# A nanobody against a class IV aminotransferase

The starting design was a 119-residue nanobody modelled against a largely helical patch of the class IV aminotransferase from Ornithobacterium rhinotracheale.

Target sequence: MINFNGNIIQSAEAQLDLSNDFFQNGLIITEKLLVASHKILFAEQHYFNLMAAMRMSRIEIPLSFTPEFFENQINQLLEEFVQENLGVRFDILYHKNKINFVVRAQEISQLYRFEDYAMDLYRESFVSNTFFDRINFLSPVDHILGIYCQENDFSDLLLQNDKKELARSLKGSIFVIKGTTISTPSIEDGAKSSVLRNKILDTAKKLPEFDEVQEGGVFPFAVTKADEAFVAIDGQGIVSLKGFKKTKFSNEYTQSIVNQLFGI

Starting nanobody: QLQLVESGGGLVQPGGSLRLSCEASGFTFSNLFLGWYRQAPGKQRELVAFININGQSLYADSVKGRFTISRDNAKNTVYLQMNSLRPEDTAIYYCAAYLFTLLEPGVYWGKGTPVTVSS

Structure prediction before any mutation:
Amino acid sequence: MINFNGNIIQSAEAQLDLSNDFFQNGLIITEKLLVASHKILFAEQHYFNLMAAMRMSRIEIPLSFTPEFFENQINQLLEEFVQENLGVRFDILYHKNKINFVVRAQEISQLYRFEDYAMDLYRESFVSNTFFDRINFLSPVDHILGIYCQENDFSDLLLQNDKKELARSLKGSIFVIKGTTISTPSIEDGAKSSVLRNKILDTAKKLPEFDEVQEGGVFPFAVTKADEAFVAIDGQGIVSLKGFKKTKFSNEYTQSIVNQLFGI
Amino acid sequence: QLQLVESGGGLVQPGGSLRLSCEASGFTFSNLFLGWYRQAPGKQRELVAFININGQSLYADSVKGRFTISRDNAKNTVYLQMNSLRPEDTAIYYCAAYLFTLLEPGVYWGKGTPVTVSS
């Protein structure tokens, strides 16, 4: 079951008026979010993030697209699920001045995992930080790298910018903890604007365990020197790495963040 | 830093009128999406009226035909003209400004202005 333009239907029943213009000029913008205990996490922040992406893409925000509309469209879909914890994907499809939206959900067994999360540094290309790179468009490059991960049995990839500093992972935002300092790549380094990323940063600034919260200047080798490392994945949750290369990690400080964010 | 300063609230008899004003500063006003919300005791804050950058407006069903939102970009001010007031319109009225940027998207709130409709 999906929500297609406000209608709860089977995905095979969804119809779009596709034209040659859609294949050349169509835009798909995605917002991914979490539902925990049947409640949308950070719904207001997600709404503003999606609307900002639409405005930057030259898509006029319909007057009916209010915060209440956004939540109602998600909640209508959630009524079709018995599961308390879900990943939700809200897609805006735009062409020929016409807006369609699709809301999808899938079960999440665990909002937080501490596991052998296989990662490697991707070296054949760099992420950029242009104005448009900040918009969560459907990305054929991310899809290609997903196939690369499947072929090499990687769970995710570390991506770097042309300064050879970390930008993000393929699936989300990379964080490292060393001592009482938590660090993540900055938006200027190529990190994506993400509600989950921002909530983690805000939470860490308030927790007494952290003396310093840093954005930017995270080199790949900082992961091998860290005490803890985790990835924040929009629409899936937080994954702490048990190790990376020869380095083994704990998750004590990460669990403090997770407890505050998710109540677990 | 975006600041919102509300005025015009008070006590009024049923059937009366009030005009709420909200002056914004610290941001380019013509780029703000603006709204009025209200919160009655024991209830959730609800949207009353909303106006986009093009001057198009949306109203809650309970206030349609009685309330008018407008903006004056030259004065950096959004207004809520409230006519034919009813006791159920009693609430704290909040000015809201929506900031649709990717770096710091969100909503900014005024402190609120109380409106009481009673005889």

Numbering runs sequentially along each chain, without an antibody scheme. The binder's CDR3 lay across the helices, with Y98, F100, P105 and V107 gathered around target F48. In CDR2, F50, N52 and L58 rested against the target's loop residue L63, while N54 hydrogen-bonded to target E60. All structures and binding outcomes here were computed, and none was checked by experiment.

## The loops around target F48 and L63

The first variant combined S57I and F100M. Binder S57 had grazed target L63, while F100 had nestled among target Y47, F48, M51, A52 and I61. Predicted binding deteriorated. No reliable pose emerged, so losing the aromatic ring was only a plausible cause, inseparable from the other substitution.

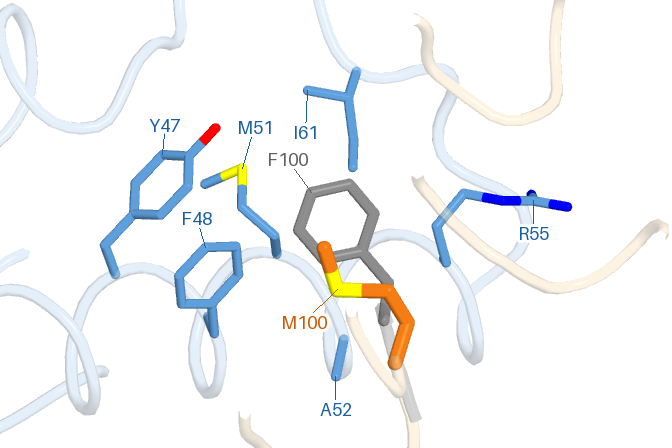
F100M beside target Y47, F48, M51 and I61, with the old side chain gray, the new one orange and target residues blue. Here and below, any dashes link polar atoms that lie close in one sampled model; the description keeps to bonds found in a majority of the models.

L99W and G106I enlarged two CDR3 residues that had only brushed target F48. This form was predicted to perform worse than the parent sequence. It could not be placed with confidence; perhaps the added bulk disturbed the loop.

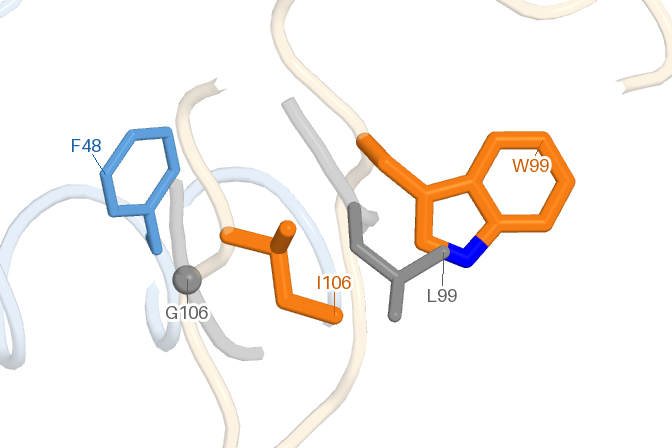
L99W and G106I near target F48.

F33I and L58V trimmed a CDR1 residue lying against target R55 and a CDR2 residue lying against target L63. The computed consequence was weaker binding. Smaller side chains may have covered the surface less well, but the pose was too uncertain to tell.

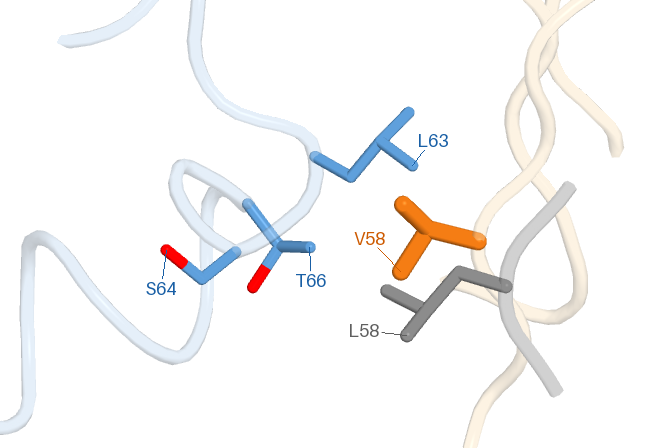
L58V near target L63, S64 and T66.

G106Y alone put an aromatic ring where glycine had skimmed target F48. This variant was expected to bind worse. Again there was no dependable pose. Glycine allows backbone shapes that other residues resist, and CDR3 may have needed one.

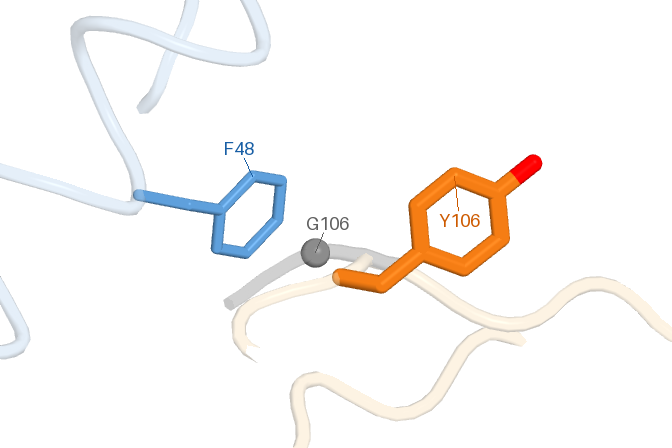
G106Y, laid onto the earlier design's pose, near target F48.

P105K and V107R introduced positive charges into CDR3, where proline had touched target F48 and valine had touched target E44 and F48. Together they made the binder far superior to the parent sequence in predicted binding, and both were carried forward.

Binder K105 lay against target F48 and A52 and hydrogen-bonded to N49. Binder R107 contacted target E44, F48 and P67 and formed salt bridges with E44 and E68. Long basic side chains probably suited this patch because their hydrocarbon stems could cover the ring while their tips reached polar partners.

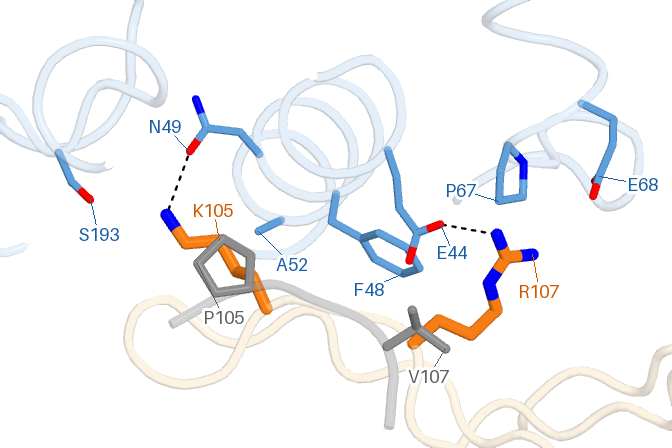
P105K and V107R among target E44, F48, N49, A52, P67 and E68.

F50L replaced a CDR2 ring that had leaned on target L63. Predicted binding improved, and the substitution joined the parent sequence. Leucine kept the L63 contact, while binder F33 lost its packing against target R55. The smaller hydrophobic residue may have fitted more comfortably, though the contacts did not explain the gain.

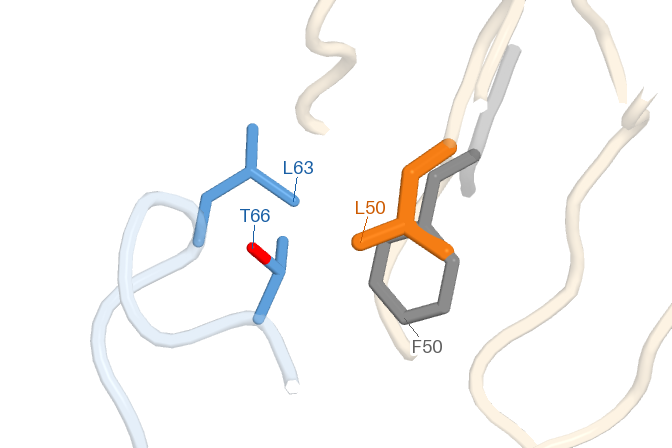
F50L beside target L63 and T66.

G106M gave a flexible side chain to the glycine at the edge of target F48. In the model, this form performed far worse than the parent sequence. Methionine scarcely reached F48 either, and binder R107 stopped packing against target E44. As with the earlier replacements here, the loop seemed to need glycine's small size or backbone freedom.

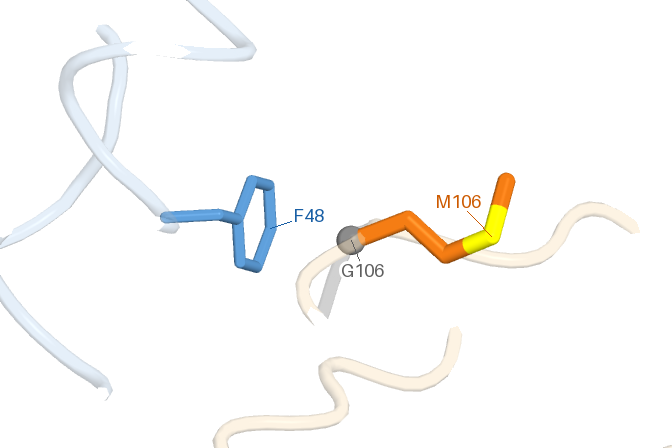
G106M near target F48.

N52T put a branched side chain at a CDR2 position that had rested on target L63. The consequence was poorer predicted binding. Threonine still touched L63, binder F33 joined it there, and binder N31 gained packing and a hydrogen bond with target R55. These added contacts left the decline unexplained.

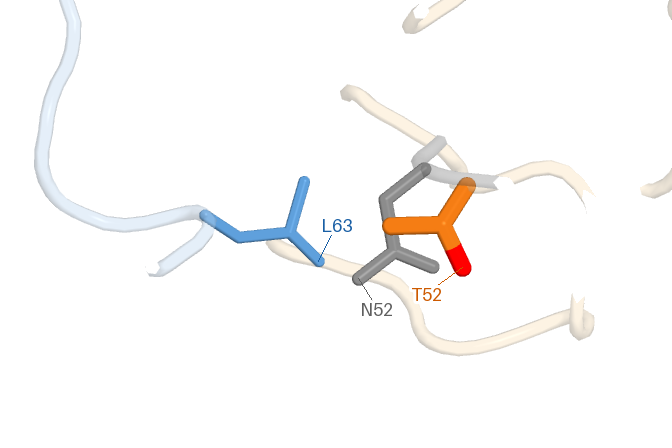
N52T beside target L63.

## The helical face and its neighbouring loops

F100N put a small polar amide in place of the ring, which in this parent sequence touched target Y47, F48, M51, R55 and I61. The variant was predicted to bind far worse. Asparagine kept M51, R55 and I61 but lost both aromatic partners, although binder F33 gained target L63. This largely nonpolar surface probably needed a broad hydrophobic side chain.

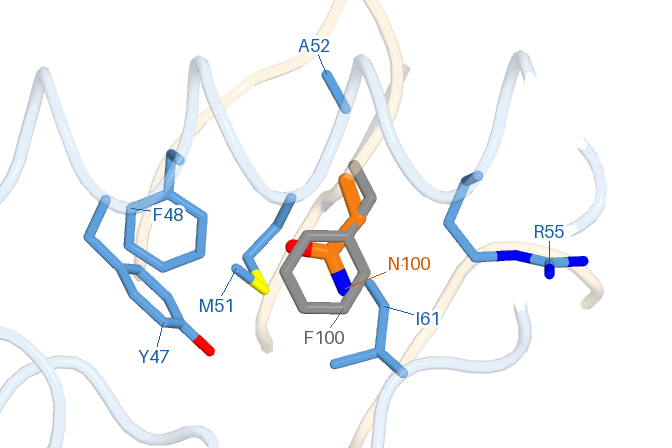
F100N among target Y47, F48, M51, R55 and I61.

R107L removed the arginine that had bridged target E44 and E68 and lain against F48 and P67. It left the binder far inferior to the parent sequence in computed binding. Leucine retained only F48. Elsewhere, binder N52 lost target L63, while binder F33 and Y98 gained target L63 and Y47, respectively. That packing apparently could not replace the salt bridges.

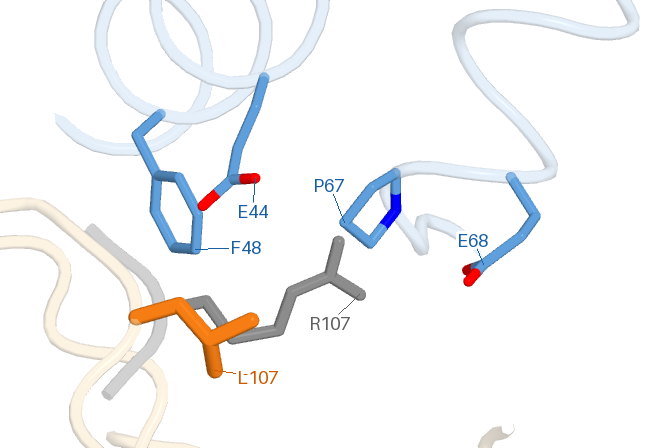
R107L with target E44, F48, P67 and E68.

R107K kept a positive charge at the position that had paired with both target glutamates. Modelled binding deteriorated sharply. Lysine held the E44 salt bridge and touched F48, but lost E68 and P67. Charge alone seemed insufficient, probably because spanning the site required arginine's longer reach and forked guanidinium group.

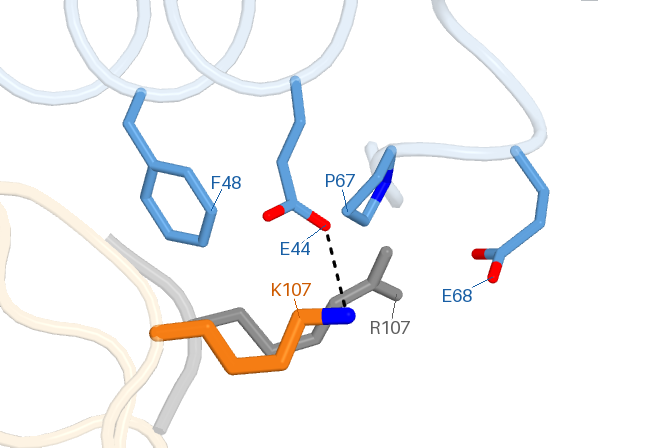
R107K with target E44, F48, P67 and E68.

F33L in CDR1 and Q56V in CDR2 changed residues that had made only glancing contact with target I61 and L63, respectively. This form was expected to perform worse than the parent sequence. Binder L33 settled against target L63, V56 remained peripheral, and N52 lost its L63 contact. Leucine may have displaced a useful neighbour, but neither substitution was tested alone.

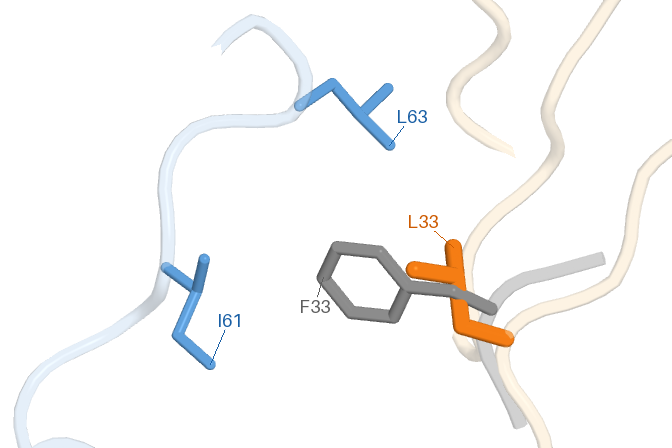
F33L near target I61 and L63.

R107H placed an imidazole ring where arginine had linked target E44 and E68. As a result, predicted binding worsened greatly. Histidine touched only target F48, while binder F33 picked up target L63. Being shorter and mostly uncharged at neutral pH, histidine was probably a poor partner for the glutamates.

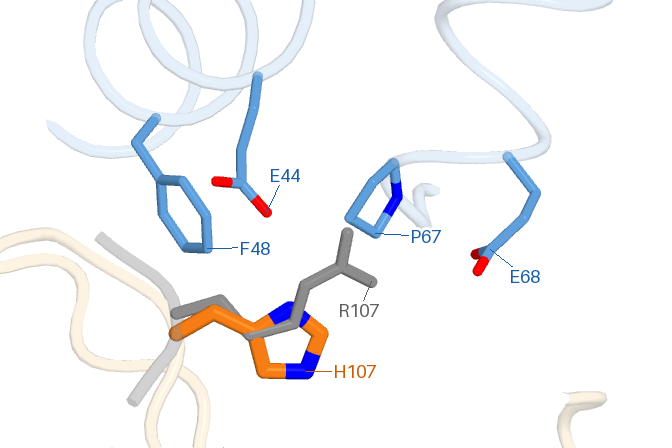
R107H with target E44, F48, P67 and E68.

L58M and R107F changed both the leucine on target L63 and the arginine spanning the acidic pair. The variant bound far worse in the prediction. Methionine kept L63, but binder L50 and N52 lost it, and phenylalanine met only target F48. The missing salt bridges were a likely cause, though the CDR2 changes may have contributed.

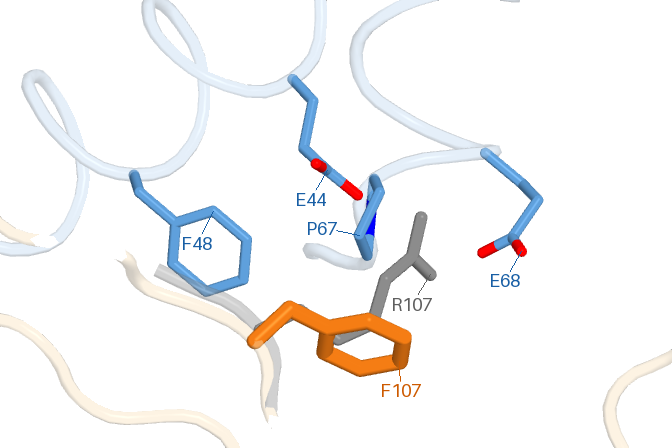
R107F with target E44, F48, P67 and E68.

F100Y added a hydroxyl to the ring beside target Y47, while R107V returned the salt-bridging arginine to the original valine. The pair made the binder far inferior to the parent sequence in expected binding. Tyrosine kept the ring's contacts and added a hydrogen bond to Y47, whereas valine touched only target F48. Losing arginine probably dominated, and the effect of tyrosine alone remained unknown.

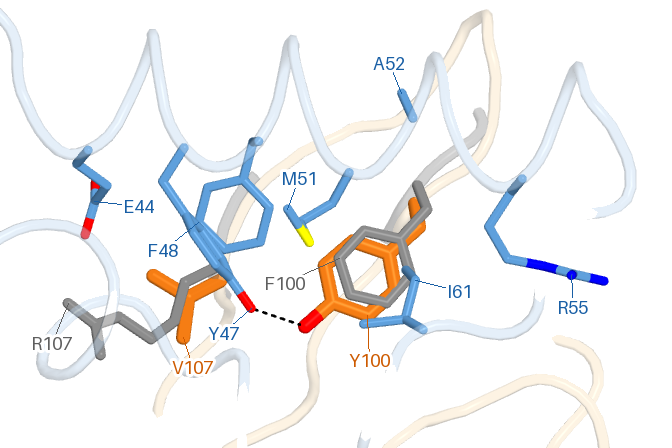
F100Y and R107V among target E44, Y47, F48, M51, R55 and I61.

## The interface as a whole

The best design carried F50L, P105K and V107R. Its predicted binding was far better than that of the starting design, and the interface was modelled with moderate confidence.

Final nanobody: QLQLVESGGGLVQPGGSLRLSCEASGFTFSNLFLGWYRQAPGKQRELVALININGQSLYADSVKGRFTISRDNAKNTVYLQMNSLRPEDTAIYYCAAYLFTLLEKGRYWGKGTPVTVSS

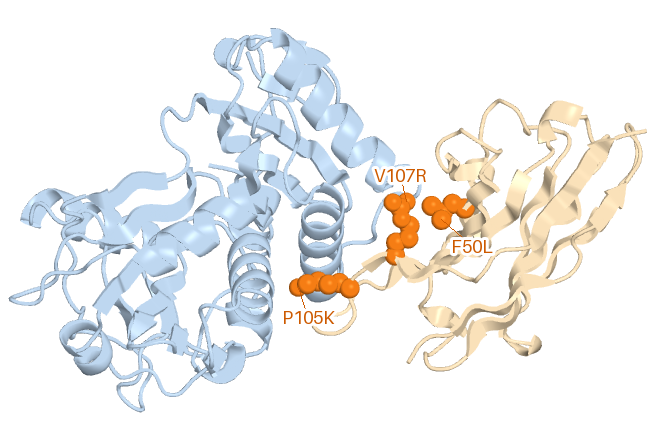
The final complex, with the target pale blue, the binder pale orange and the side chains that differ from the start as orange spheres.

The predictions favored a CDR3 that covered target F48 and reached the polar residues around it. The clearest preferences were arginine at binder position 107, bridging target E44 and E68, and phenylalanine at 100, against target Y47 and F48. Lysine at 105 hydrogen-bonded to target N49 and S193 in the final model, though its contribution was never isolated. At target L63, leucine was favored over phenylalanine at binder position 50, alongside N52 and L58. Binder Y98 and L102 added packing, and Y37 and N54 hydrogen-bonded to target E68 and E60, respectively, but none of these was varied.

The predictions argued against adding a side chain at binder G106, placing a small polar residue at 100, or exchanging R107 for a hydrophobic residue, histidine or even lysine.